The starting design was an antibody Fv directed at a bacterial lipoyl-binding domain-containing protein, and it sat over a loop of the target and the strands on either side.

Target sequence: MPIVAETAGTLWKIIAAPGAAQARDATLVIIESMKMEIPVEAPADGYVVEYRVTEGELVEEGQVLALYIPAD

Starting design: VH: EVKLVESGGGLVKPGGSLKLSCAASGFTFSTSQMSWIRQTPEKRLEWVATITGSGTFTYYPDSVKGRFTISKDNARNTLYLQMSSLRSGDTALYYCTRGSNGYYAMAVWGQGTTVTVSS VL: DVLMTQTPLSLPVSLGDQASISCRSSQSLVYSGGNNMLEWYLQKPGQSPKLLIYKASNRFSGVPDRFSGSGSGTDFTLKISRVEAEDLGVYYCFQFAESPDTFGSGTKLEIK

Computed backbone of the complex, before any changes:
């Protein structure tokens, strides 16, 4: 399932390594926007398959950041 | 209880320098967006600087850019404003403010510290 | 820079009156996601400013329900349904949709 940016900003940090198990609400990446550091969180237990963005990239609202596989 | 206490204000001549401090308590400082807001003698409010929770990103209006530096020490729960090349137009009451993670609203303000730039 | 124009600059009232304060911006304050990046602050005499309203219409925690914010884009209003003595002071609008962040010049709410 796609993980999308809810706001425009700069992709500051990638936190979750691809393939690593993530709990629901775990921080996957952090976007700098509106003078804030905004976490993008896992929607369910699962893991990131791949990132479609790199650190430092400008992202737009609705842009796909990663592909995510929910557990079971 | 959430508390912000500014210090370091004083009288300084034009061209001088001054460093303001803001001691913070009662909240998670390392994730808090912080700002300096000043109030002029005419009671106008002016945004001066903002820093993100980690301290990585800083923001300034052109009027102070290159002269003022906002920084924070997350280990000491202290926000700073280093001011240099001061002008009479910088005379104001300087407030330390806290925004919220997920909000940018300044929910907490200190009592302020006065900076007077005069010959 | 976004200019924030407040009217009136002074608003004399009697206790119990409804009060209405206007804030107009020189450009839209809508940010991505459709939210208006406008806040209202009250500075009571001898005190620091306090947040009343965020995102144009949301009351901050502890703010009485007689305060309401409305508006979108460039025109915003703060209403006080029945003014109490504790409401007296200077009201400021504040925008952060565009840097530099800017305040309005203030509206003084005072007793007739």
């Amino acid at each position: 399932m796609p993980i999308v940016a809810e706001t425009a900003g700069t992709l500051w940090k990638i936190i979750a390594a691809p393939g690593a198990a993530q709990a629901r609400d775990a921080t996957l990446v952090i976007i700098e926007s509106m003078k804030m550091e905004i976490p993008v969180e896992a929607p369910a237990d699962g893991y990131v398959v791949e990132y479609r963005v790199t650190e430092g990239e400008l992202v737009e609202e609705g842009q796909v950041l990663a592909l995510y596989i929910p557990a079971d | 209880e959430v508390k912000l206490v500014e210090s370091g204000g004083g009288l300084v001549k034009p061209g001088g320098s001054l460093k303001l401090s803001c001691a913070a308590s009662g909240f998670t400082f390392s994730t808090s967006q912080m700002s300096w807001i000043r109030q002029t003698p005419e009671k106008r409010l002016e945004w001066v600087a903002t820093i993100t929770g980690s301290g990585t990103f800083t923001y300034y209006p052109d009027s102070v850019k290159g002269r003022f530096t906002i920084s924070k020490d997350n280990a000491r729960n202290t926000l700073y404003l280093q001011m240099s090349s001061l002008r009479s137009g910088d005379t104001a009451l300087y407030y330390c403010t806290r925004g919220s993670n997920g909000y940018y609203a300044m929910a907490v303000w200190g009592q302020g510290t006065t900076v007077t730039v005069s010959s | 820079d976004v200019l924030m124009t407040q009217t009136p600059l002074s608003l004399p009232v009697s206790l119990g009156d409804q009060a209405s304060i206007s804030c107009r911006s020189s450009q839209s304050l809508v940010y991505s996601g459709g939210n208006n990046m406008l806040e209202w602050y009250l500075q009571k005499p001898g005190q620091s400013p306090k947040l009343l309203i965020y995102k144009a219409s949301n009351r901050f925690s502890g703010v009485p329900d007689r305060f309401s914010g409305s508006g979108s884009g460039t025109d915003f209003t703060l209403k006080i349904s029945r003014v109490e003595a504790e409401d007296l002071g200077v009201y400021y609008c504040f925008q952060f949709a565009e840097s530099p962040d800017t305040f309005g010049s203030g509206t003084k709410l005072e007793i007739k």

Binder residues carry the prefix H: (heavy) or L: (light), target residues carry none, and numbering is sequential along each chain. All structures and binding effects described here were computed, not measured.

The target's Lys35 lay against H:Trp47, H:Thr50 and H:Tyr59, forming a salt bridge with L:Asp101 and a backbone hydrogen bond with H:Gln33. CDR-H2 covered Trp12 and hydrogen-bonded to Glu32 and Glu37, while CDR-L1 packed against Met34 and reached Thr7 and Glu61. This design was the first parent sequence, the running best against which each step was compared.

The first step, phenylalanine in place of H:Gln33 and tyrosine in place of L:Gly33, was predicted to impair binding greatly. The glutamine had hydrogen-bonded to the Lys35 backbone, and the glycine's backbone to Glu61. The variant could not be placed reliably, so crowding by either ring remained only a possible cause.

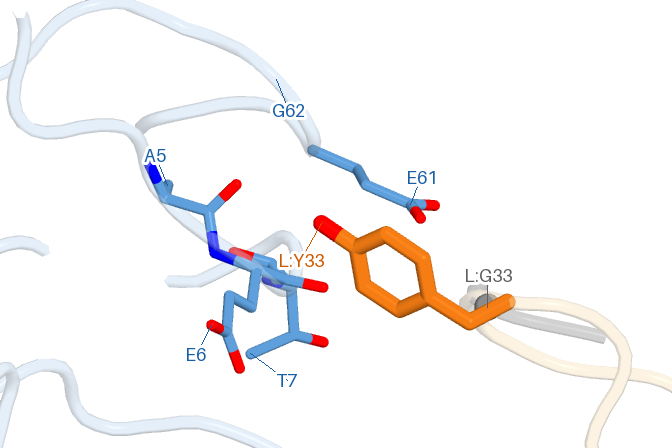
Tyrosine in place of L:Gly33, laid onto the parent's pose near Thr7 and Glu61, with the old side chain gray, the new one orange and target residues blue. Here and below, any dashes link polar atoms that lie close in one sampled model; a bond that most other predictions lack is treated as absent in the text.

Proline in place of H:Thr52, together with aspartate in place of H:Asn101, came out behind in the prediction. The threonine had packed along Lys35, Met36 and Glu37 and hydrogen-bonded to Glu37, whereas the asparagine had no stable contact. No dependable pose emerged, but proline cannot donate such a bond.

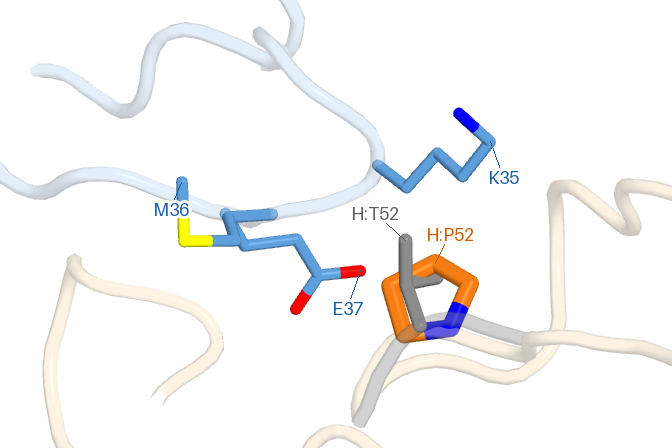
Proline in place of H:Thr52, with Lys35, Met36 and Glu37.

Glutamate in place of H:Gln33 and arginine in place of L:Gly33 were computed to be strongly unfavorable. The binding mode became uncertain, leaving the parent's bonds to Lys35 and Glu61 in doubt. Glutamate resembles glutamine in shape but lacks its side-chain donor, which may have mattered beside the Lys35 backbone.

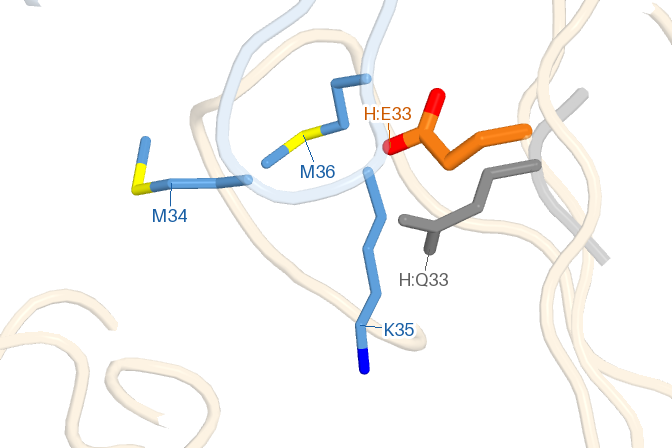
Glutamate in place of H:Gln33, with Met34, Lys35 and Met36.

With proline in place of H:Tyr103 and arginine in place of L:Ser32, predicted binding was essentially unchanged. The proline packed against Met34 and Met36, where the tyrosine had only grazed Met36. The arginine exchanged the serine's hydrogen bond to Thr7 for packing on Ala8. Gains and losses may have cancelled, and the parent sequence was retained.

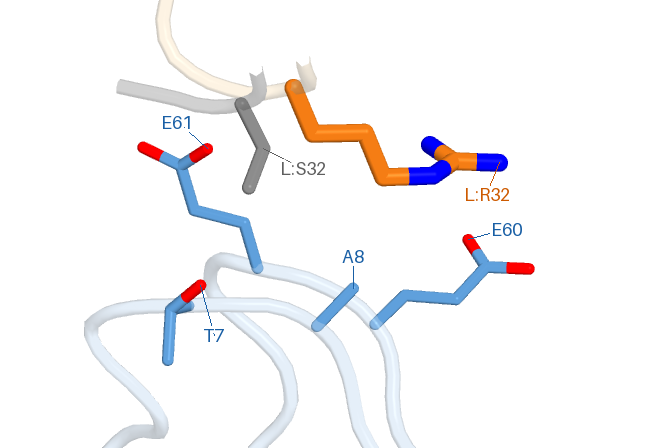
Arginine in place of L:Ser32, with Thr7, Ala8, Glu60 and Glu61.

Methionine in place of H:Gln33, combined with glutamate in place of H:Tyr59, fell far behind in the prediction. No convincing pose was obtained. Methionine is a poor substitute for a polar group at the Lys35 backbone. The tyrosine had packed on Lys35 and hydrogen-bonded to Glu32, which a glutamate might instead repel.

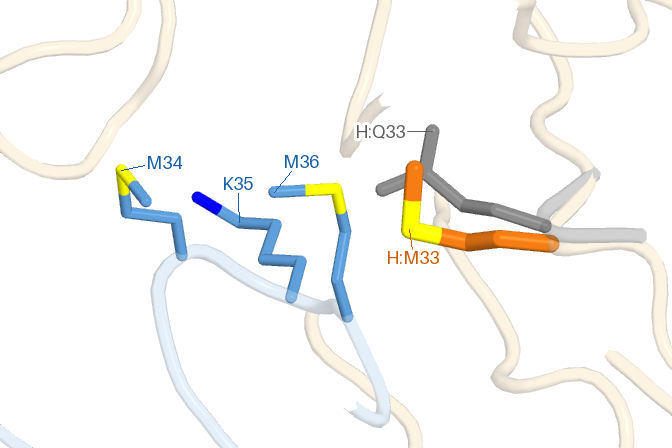
Methionine in place of H:Gln33, laid onto the parent's pose beside Met34, Lys35 and Met36.

The next step introduced tryptophan in place of H:Ser54 and lysine in place of H:Tyr104, and was predicted to impair binding. The serine had held Glu37 through both backbone and side chain, while the tyrosine had only brushed Met36. The variant's position was unresolved, though losing the serine hydroxyl offered a plausible explanation.

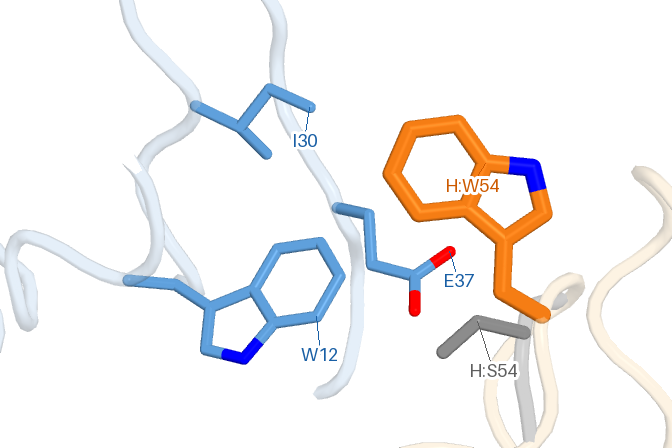
Tryptophan in place of H:Ser54, with Trp12, Ile30 and Glu37.

Serine in place of H:Gln33 and lysine in place of H:Gly102 came out ahead in the prediction, and both entered the parent sequence. The serine preserved the hydrogen bond to the Lys35 backbone with a shorter side chain. The lysine, like the glycine, lay at the edge of Met36, but also approached Glu41. A better fit at H:33 or attraction to the acidic target could each have contributed.

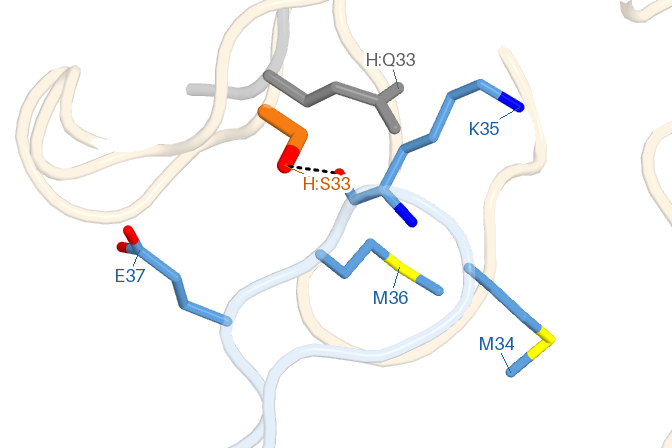
Serine in place of H:Gln33, with target residues Met34 through Glu37.

Tryptophan in place of H:Ser54, now with phenylalanine in place of H:Lys102, was computed to be highly unfavorable. The pair removed the hydroxyl bonded to Glu37 and the positive charge near Glu41, and no reliable pose remained. The tryptophan was common to this step and an earlier loss, which cast suspicion on it without isolating it.

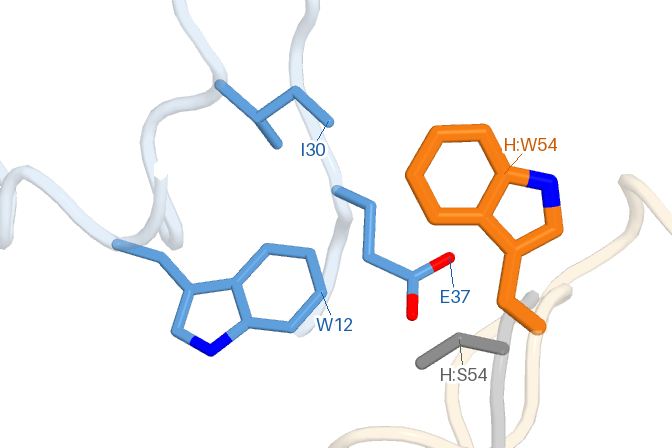
Tryptophan in place of H:Ser54, shown beside Trp12, Ile30 and Glu37.

Binding was predicted to be impaired by isoleucine in place of H:Tyr104 and tryptophan in place of L:Ser99. In this parent the tyrosine packed on Lys35, whereas the isoleucine merely skimmed Met36. The tryptophan pressed against Lys35, which the serine had scarcely reached. New packing by H:Thr52 on Lys35 and by H:Tyr103 on Met34 and Ile38 apparently did not compensate for the rearrangement.

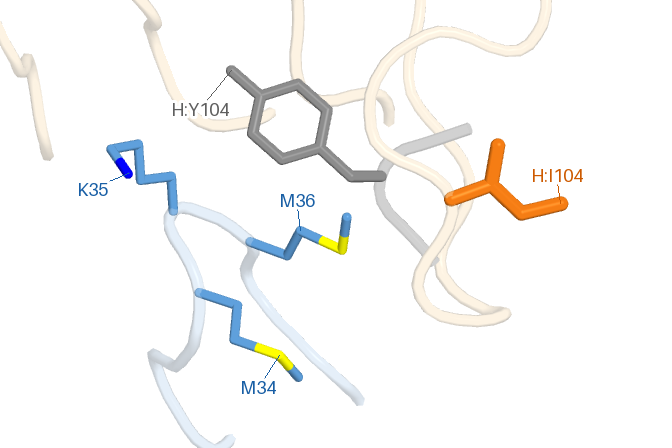
Isoleucine in place of H:Tyr104, with Met34, Lys35 and Met36.

Aspartate in place of H:Gly53 and glutamine in place of H:Tyr103 came out behind in the prediction. The glycine had lain just within reach of Glu37, and the aspartate brought a like charge up against it, a probable source of repulsion. The glutamine lost the tyrosine's marginal contact with Met36, although H:Thr52 gained packing on Lys35.

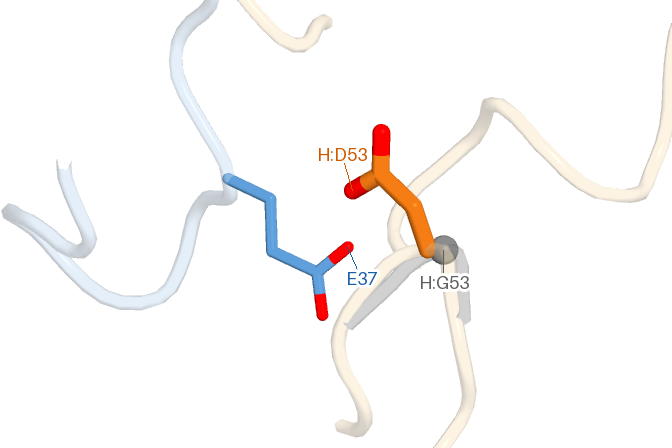
Aspartate in place of H:Gly53, with Glu37.

Alanine in place of H:Thr56, paired with lysine in place of H:Gly99, was predicted to improve binding, and both changes were carried forward. The alanine still packed on Trp12. Where the glycine had made no lasting contact, the lysine hydrogen-bonded to the Met34 backbone and packed on Met36, as suits a long aliphatic chain with a donor at its tip. H:Tyr104 also gained packing on Ile38 and L:Phe96 on Met34, while L:Ser32 lost its bond to Thr7. The contacts pointed toward the lysine, but it was not tested alone.

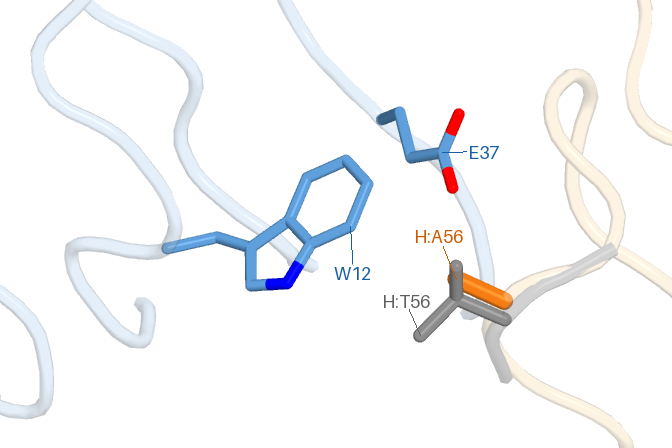
Alanine in place of H:Thr56, with Trp12 and Glu37.

The variant with isoleucine in place of H:Ser33 and threonine in place of H:Ala56 came out far behind in the prediction. It had no trustworthy pose. Threonine had packed on Trp12 in earlier parents, so the isoleucine was the likelier cause. Its branched, nonpolar side chain replaced a serine that both bonded to the Lys35 backbone and packed on Met36.

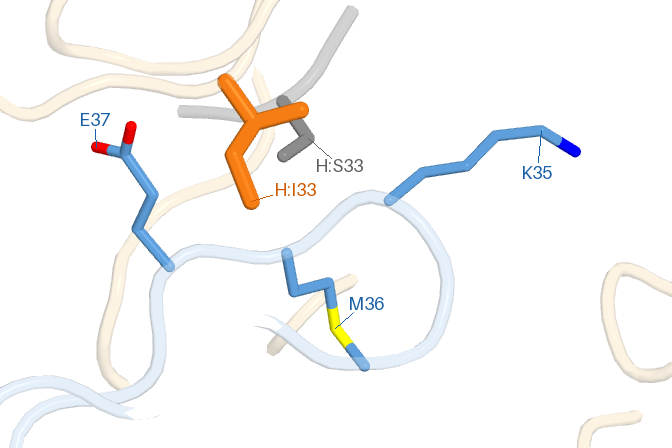
Isoleucine in place of H:Ser33, with Lys35, Met36 and Glu37.

Proline in place of H:Thr52 and aspartate in place of H:Asn101, applied to the current parent sequence, were computed to be unfavorable. The proline kept the packing on Met36 and Glu37 but lost the hydrogen bond to Glu37. The aspartate remained peripheral, near Met36 and Pro39. H:Ser54 gained packing on Trp12, but H:Lys99 no longer bonded to Met34, suggesting that packing did not make up for lost polar contacts.

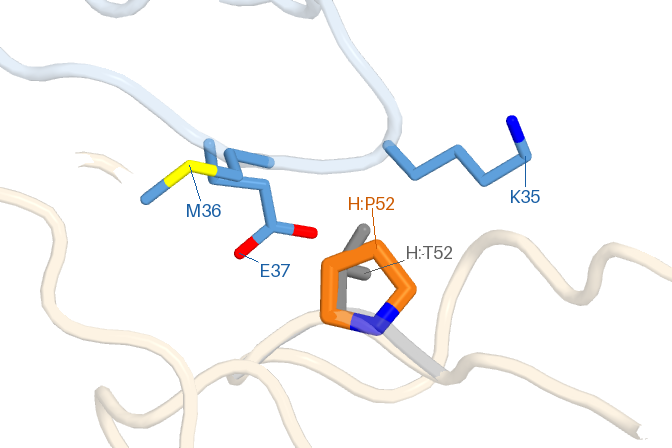
Proline in place of H:Thr52, shown beside Lys35, Met36 and Glu37.

Alanine in place of H:Gly53 and histidine in place of L:Gly34 left the prediction about level, and neither was kept. The alanine only grazed Glu37, as the glycine had, so a small neutral group seemed tolerable there. The histidine lost a faint contact with Glu61, while L:Ser32 gained hydrogen bonds to Thr7 and Glu61 without evident net benefit.

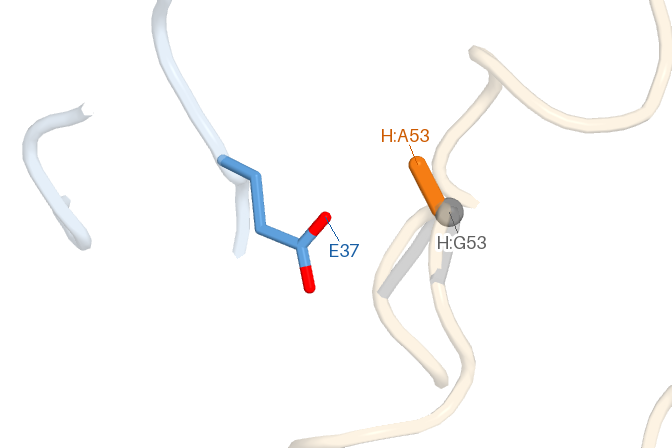
Alanine in place of H:Gly53, with Glu37.

Isoleucine in place of H:Tyr103 and histidine in place of L:Ser32 were computed to be favorable, and this variant became the parent sequence. Neither residue at H:103 made a steady contact. The histidine packed on Ala8, where the serine had only brushed Thr7, Ala8 and Glu61. Arginine had also reached Ala8 in a step with no net gain, so the contacts did not fully explain the result.

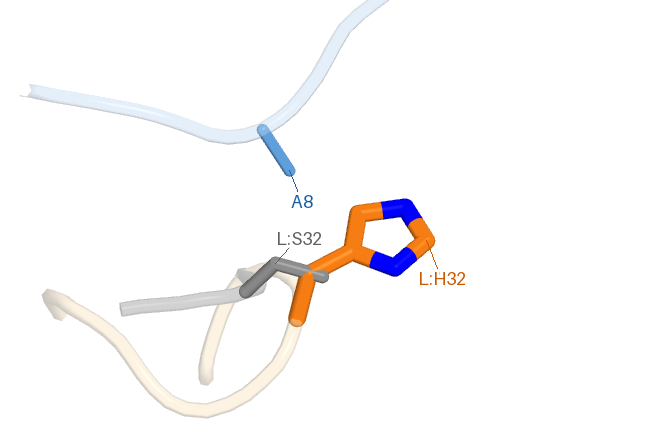
Histidine in place of L:Ser32, with Ala8.

Isoleucine in place of H:Thr50, with tyrosine in place of L:Ser99, was predicted to impair binding severely. The isoleucine still packed on Lys35, but the tyrosine lost the hydrogen bond that the serine by now made to that residue. H:Ser33 also lost its packing on Met36, and H:Lys99 its bond to Met34. The larger side chains may have displaced the target loop.

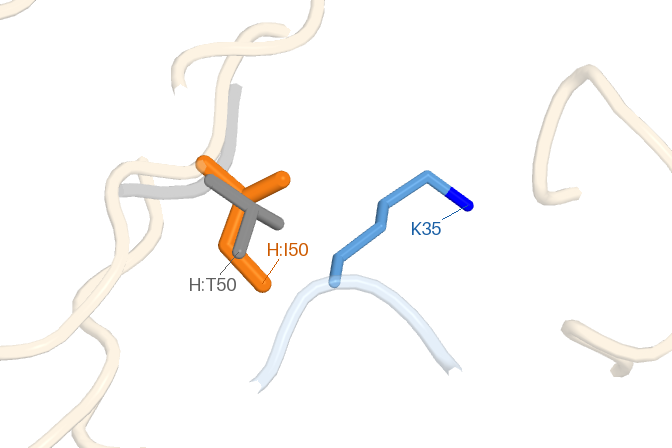
Isoleucine in place of H:Thr50, with Lys35.

The best design overall carried H:Ser33, H:Ala56, H:Lys99, H:Lys102, H:Ile103 and L:His32. It came out far ahead of the starting design in the prediction, with moderate confidence in the modelled interface.

Final design: VH: EVKLVESGGGLVKPGGSLKLSCAASGFTFSTSSMSWIRQTPEKRLEWVATITGSGAFTYYPDSVKGRFTISKDNARNTLYLQMSSLRSGDTALYYCTRKSNKIYAMAVWGQGTTVTVSS VL: DVLMTQTPLSLPVSLGDQASISCRSSQSLVYHGGNNMLEWYLQKPGQSPKLLIYKASNRFSGVPDRFSGSGSGTDFTLKISRVEAEDLGVYYCFQFAESPDTFGSGTKLEIK

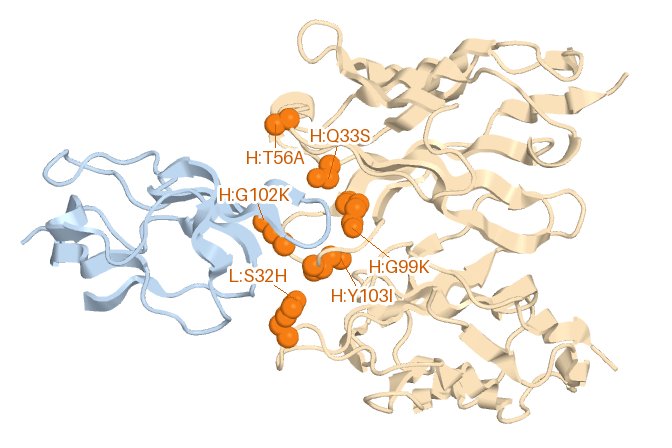
The final complex, with the target pale blue, the binder pale orange and side chains that differ from the start as orange spheres.

Overall, the predictions favored a binder that enclosed Met34, Lys35 and Met36. Lys35 was held by L:Asp101 and L:Ser99, walled in by H:Trp47, H:Thr50 and H:Tyr59, and bonded at its backbone by a small polar residue at H:33. The methionines suited aromatic and aliphatic packing from H:Tyr104, L:Tyr31, L:Met37 and L:Phe96, with H:Lys99 also reaching the Met34 backbone. On the flanking strands, the favored arrangement offered hydroxyls to Glu37 (H:Thr52 and H:Ser54) and Glu32 (H:Tyr59), and nonpolar surface to Trp12 (H:Ala56 and H:Phe57).

Although every change was tested in a pair, the predictions argued against bulky nonpolar or acidic residues at H:33, large aromatics at H:54 or L:99, proline at H:52, and negative charge beside Glu32 or Glu37.